Biochemist: The target is a LysR family transcriptional regulator from Escherichia coli: MMKIEPSILPSLAWFALIVRAGSFSIAASEMGITRAALSQNLKSLEERLNTKLIYRTTRNMSLTEEGQRLYEVLVSALGQIDDAL

The starting antibody Fv, numbered sequentially along each chain, is: VH: DVQLQESGPSLVKPSQTLSLTCSVTGDSVGERYWSWIRKFPGNRLEYMGYVSNTGDSYYNPSLKSRISITRDTSKNQYYLDLNSVTTEDTATYYCANNAMVYWGQGTLVTVSA VL: DIVLTQSPATLSVTPGNSVSLSCRASQSVEDDVHWYQQKSHESPRLLIKFATTLLSGIPSRFSGSGSGTDFTLSINSVETEDFGMYFCQQSYGETVTFGGGTKLEIK

Structural biologist: All the structures and outcomes here are computed predictions, not measurements.

Biochemist: What happens with VH Tyr58Lys and VL Ser91Asn?

Structural biologist: VH Tyr58 rests against target Gln40, while VL Ser91 contacts target Thr34 and shares a backbone hydrogen bond with Ala36. The design scores far below the start, with no reliable binding pose. Lost aromatic packing or crowding at VL 91 could be responsible.

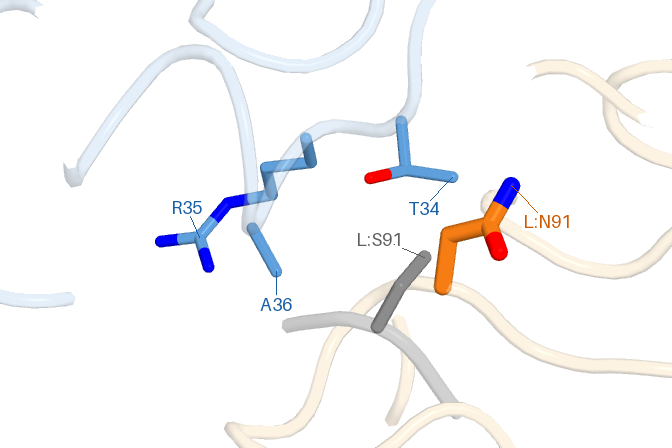
VL Ser91Asn, with the old side chain gray, the new one orange, and target Thr34, Arg35 and Ala36 blue. These views use one predicted model apiece and draw its polar contacts as dashes; the discussion ignores those that don't recur across predictions.

Biochemist: And VH Tyr50Asn with VL Asp32Gly?

Structural biologist: The tyrosine lies against target Ala37, the aspartate against target Arg35. This pair comes out far behind in the prediction, and its placement is uncertain. Both side chains shrink, probably giving up contact surface.

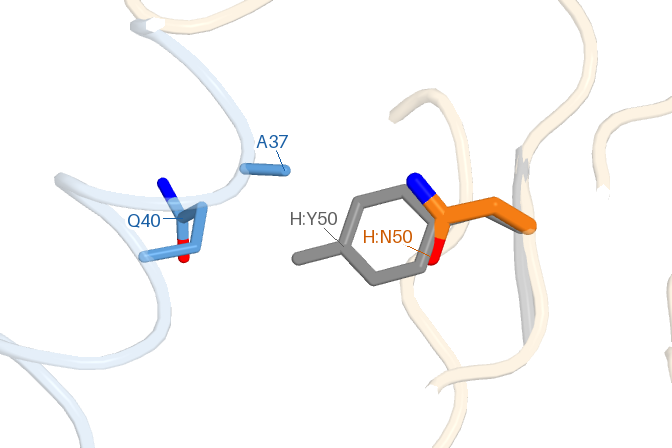
VH Tyr50Asn, overlaid on the earlier pose, near target Ala37 and Gln40.

Biochemist: How about VL Asp32Glu and Glu94Ile?

Structural biologist: VL Asp32 touches target Arg35, and VL Glu94 forms a salt bridge with target Lys43. The edits are expected to reduce affinity sharply, and no dependable complex emerges. Isoleucine cannot pair with a charge, though the longer acid at VL 32 may also matter.

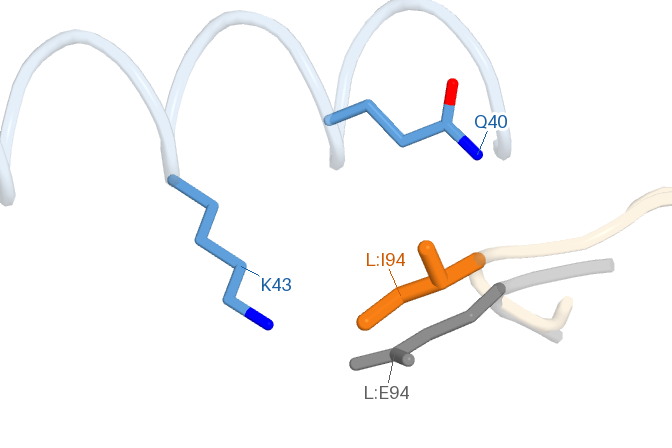
VL Glu94Ile beside target Gln40 and Lys43.

Biochemist: What do VL Tyr92Leu and Gly93Lys do?

Structural biologist: VL Tyr92 leans on target Arg35 and hydrogen-bonds to it through its own backbone, while VL Gly93 grazes target Ala36. This design outperforms the start in silico and becomes the working design. Leucine keeps the packing without the hydrogen bond, lysine still only grazes Ala36, and VL Phe50 loses contact with target Ser29. These contacts don't explain the gain.

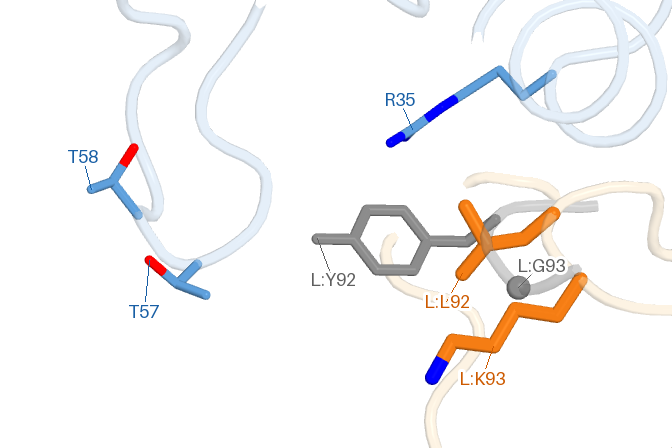
VL Tyr92Leu and Gly93Lys with target Arg35, Thr57 and Thr58.

Biochemist: From there, what about VH Tyr50Lys and Ala99Ser?

Structural biologist: VH Tyr50 meets target Ala37 and hydrogen-bonds to Gln40. VH Ala99 sits against target Gly32 and Ile33, bonding to Gly32 backbone to backbone. The pair is predicted to be very harmful, leaving no trustworthy pose. A flexible lysine may replace the ring poorly, or serine's hydroxyl may not fit against the target loop.

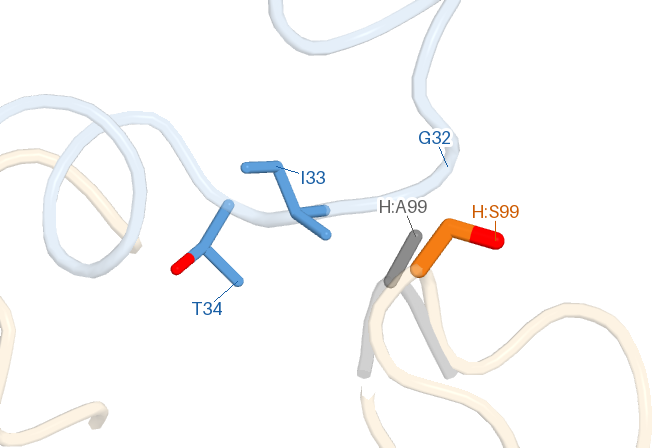
VH Ala99Ser, overlaid on the earlier pose, by target Gly32, Ile33 and Thr34.

Biochemist: And VH Tyr33Arg alone?

Structural biologist: That tyrosine covers target Trp14, Ile33 and Ala37. Arginine scores far below it, and the antibody can't be placed with confidence. This nonpolar patch probably accommodates a charge poorly.

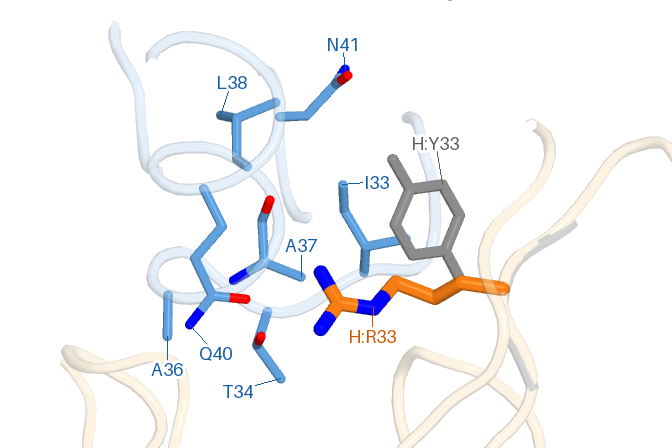
VH Tyr33Arg, overlaid on the earlier pose, among target residues including Ile33, Ala37 and Asn41.

Biochemist: How do VL Val33Leu and Leu92Asp fare?

Structural biologist: VL Val33 has no consistent contact with the target, and VL Leu92 lies along target Arg35. The result comes out behind the working design in the prediction. The aspartate forms a salt bridge with Arg35 and VL Asp32 gains contact with it too, while VL Leu33 still makes no lasting contact. The charge pair may not repay the cost of shedding water, or the leucine may disturb its loop.

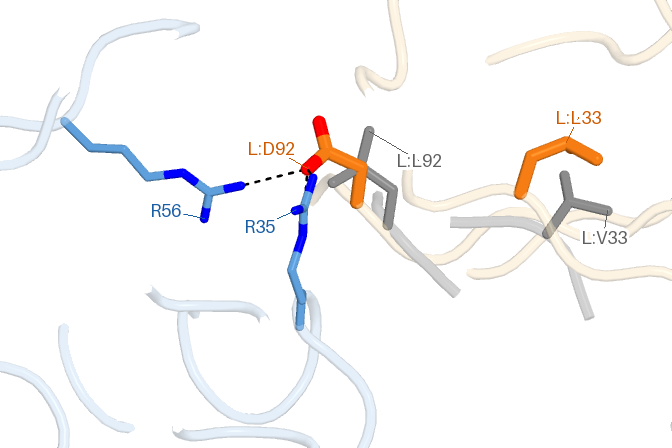
VL Leu92Asp and Val33Leu with target Arg35 and Arg56.

Biochemist: What about VL Ser91Phe with Leu92Tyr?

Structural biologist: The serine holds target Thr34 and Ala36, and the leucine touches Arg35 between them. The design underperforms badly in silico, with no convincing pose. Tyrosine at VL 92 fits in the starting complex, so the bulky phenylalanine is the likelier cause.

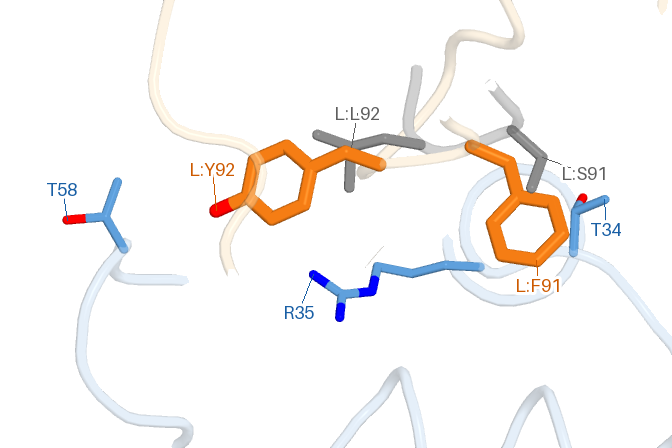
VL Ser91Phe and Leu92Tyr near target Thr34, Arg35 and Thr58.

Biochemist: And VH Tyr33Met with Ala99Gly?

Structural biologist: VH Tyr33 sits on target Trp14, Ile33 and Ala37, and VH Ala99 on target Gly32 and Ile33. Together the edits are expected to enhance affinity, and both join the working design. Methionine contacts target Ile33 and Asn41, glycine keeps only the backbone bond to Gly32, and VH Tyr50 gains a hydrogen bond to target Asn41. Slimmer, uncharged residues may let the surfaces settle together, but neither edit can be credited alone.

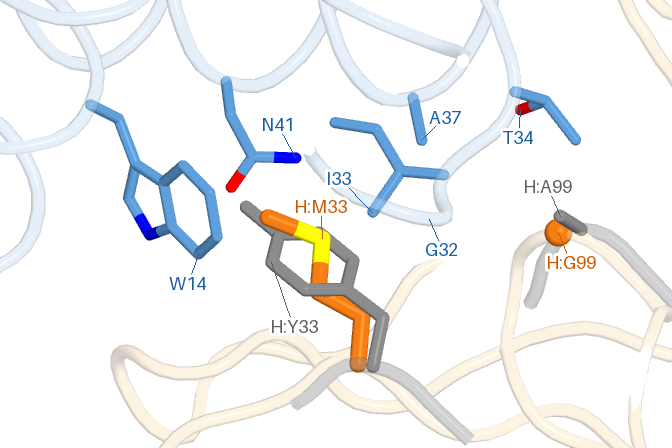
VH Tyr33Met and Ala99Gly among target residues including Trp14, Gly32, Ile33 and Asn41.

Biochemist: What does VH Tyr50Gly do?

Structural biologist: The tyrosine now touches target Ala37 and hydrogen-bonds to both Gln40 and Asn41. Removing it is predicted to be very harmful, and the pose becomes unreliable. Glycine offers neither ring nor hydroxyl, which suggests that this side chain anchors the antibody on the target helix.

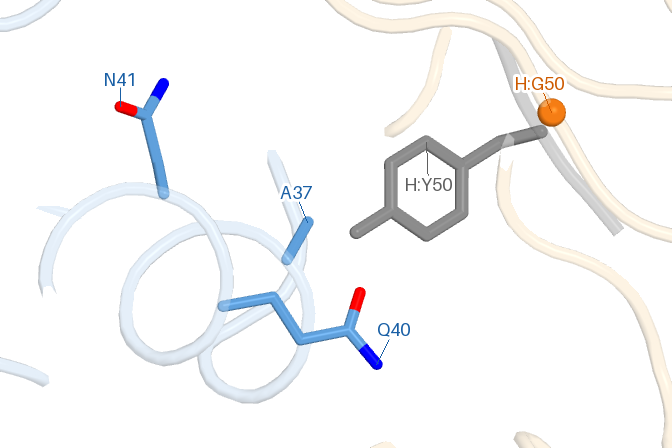
VH Tyr50Gly facing target Ala37, Gln40 and Asn41.

Biochemist: And VH Tyr50Leu with VL Ser91Tyr?

Structural biologist: VH Tyr50 has those same three partners, and VL Ser91 meets target Thr34 and Ala36. This scores far below the working design, without a credible pose. Leucine cannot make the hydroxyl's hydrogen bonds, and tyrosine may crowd the backbone contact at VL 91.

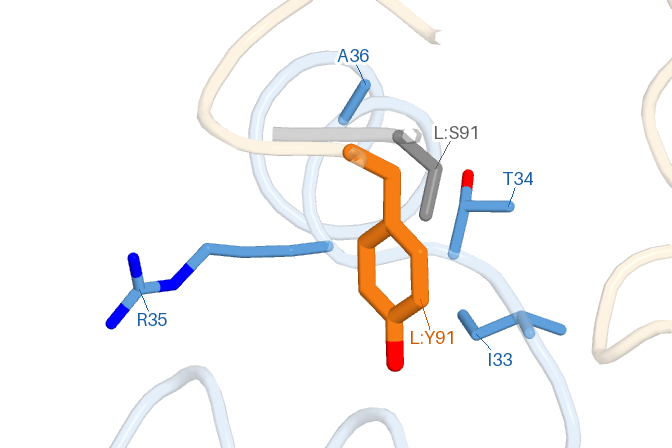
VL Ser91Tyr beside target Ile33, Thr34, Arg35 and Ala36.

Biochemist: How about VL Lys49Tyr and Phe50Asn?

Structural biologist: VL Lys49, a framework residue, hydrogen-bonds to target Ser29, and VL Phe50 presses against target Ser25 and Arg35. The pair falls far behind in the prediction, with no settled placement. Losing the lysine's bond, the ring's packing, or both could account for that.

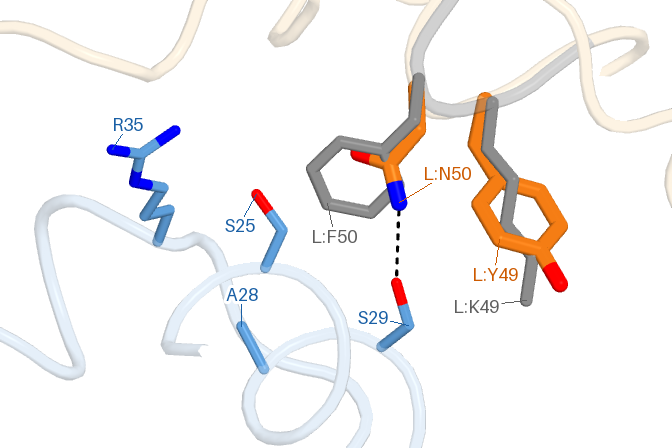
VL Lys49Tyr and Phe50Asn with target Ser25, Ala28, Ser29 and Arg35.

Biochemist: What happens with VH Asn53Tyr?

Structural biologist: The asparagine touches only target Trp14. Tyrosine scores above it and enters the working design. It keeps that contact and also reaches target Pro10 and Ser11, probably because a broad ring suits the surfaces of proline and tryptophan.

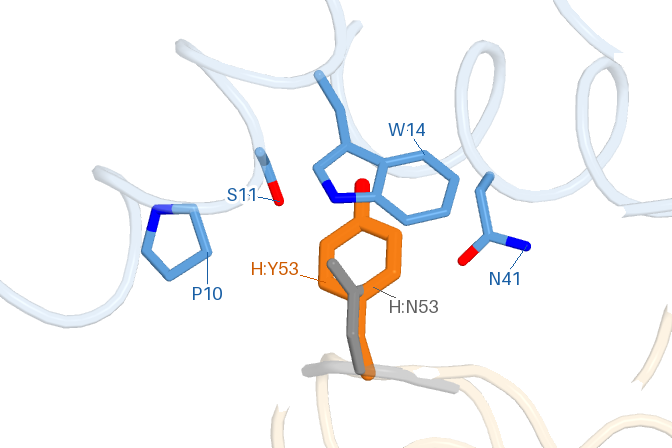
VH Asn53Tyr near target Pro10, Ser11, Trp14 and Asn41.

Biochemist: And VH Tyr53Ala?

Structural biologist: That removes the ring spanning target Pro10, Ser11 and Trp14, and is expected to reduce affinity greatly. Alanine makes no persistent contact, and neighbouring VH Ser52 loses a hydrogen bond to target Asn41. The position seems to need reach, which may also steady the loop.

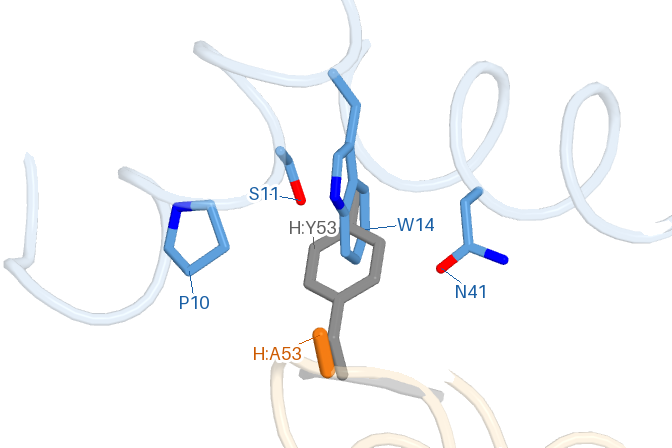
VH Tyr53Ala near target Pro10, Ser11, Trp14 and Asn41.

Biochemist: What about VL Leu92Ile and Glu94Val?

Structural biologist: VL Leu92 rests on target Arg35, and the backbone of VL Glu94 now hydrogen-bonds to target Gln40. The design underperforms by a wide margin in silico. Isoleucine merely brushes target Ala36, while valine contacts Ala36 and Gln40 without the hydrogen bond. VH Asn97 gains a bond to target Gly32, and VL Asp31 a salt bridge to target Arg35. However, VH Met33 and Tyr50 lose their links to target Asn41, as does VH Tyr58 to Gln40. Branching next to the backbone may reshape the VL loop and shift the whole interface.

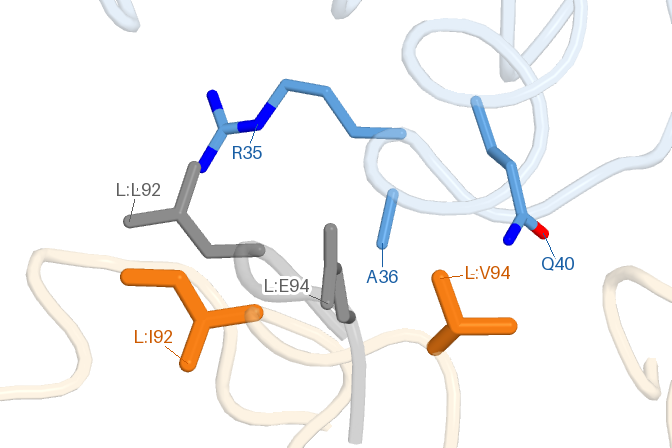
VL Leu92Ile and Glu94Val with target Arg35, Ala36 and Gln40.

Biochemist: Which design is best overall?

Structural biologist: The one carrying VH Tyr33Met, Asn53Tyr and Ala99Gly with VL Tyr92Leu and Gly93Lys. It scores far above the start, and its interface is confidently predicted. Its sequence is: VH: DVQLQESGPSLVKPSQTLSLTCSVTGDSVGERMWSWIRKFPGNRLEYMGYVSYTGDSYYNPSLKSRISITRDTSKNQYYLDLNSVTTEDTATYYCANNGMVYWGQGTLVTVSA VL: DIVLTQSPATLSVTPGNSVSLSCRASQSVEDDVHWYQQKSHESPRLLIKFATTLLSGIPSRFSGSGSGTDFTLSINSVETEDFGMYFCQQSLKETVTFGGGTKLEIK

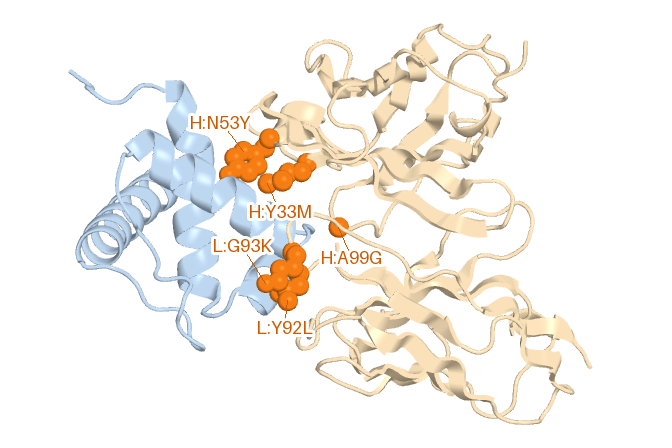
The final complex, with the target pale blue, the binder pale orange, and side chains that differ from the start as orange spheres.

Biochemist: So what does this target want from a binder?

Structural biologist: In VH, the predictions favor tyrosine at 50, bonding to target Gln40 and Asn41, and at 53, covering target Pro10, Ser11 and Trp14. Single edits support both. They also favor an uncharged residue such as methionine at VH 33, against target Trp14, Ile33 and Asn41, paired with glycine at VH 99. VH Asn98 hydrogen-bonds to target Thr34 and VH Tyr58 contacts target Gln40, though neither is tested alone.

In VL, they favor a small serine at 91, with Leu92 and Phe50 against target Arg35. In the best design, VL Glu30 and Asp32 form salt bridges with that arginine, VL Lys49 bonds to target Ser29, and the backbone of VL Glu94 to target Gln40.

The predictions argue against arginine at VH 33 and against stripping the rings from VH 50 or 53. Less certainly, since those edits come in pairs, they disfavor larger residues at VL 91, aspartate or isoleucine at VL 92, and valine or isoleucine at VL 94.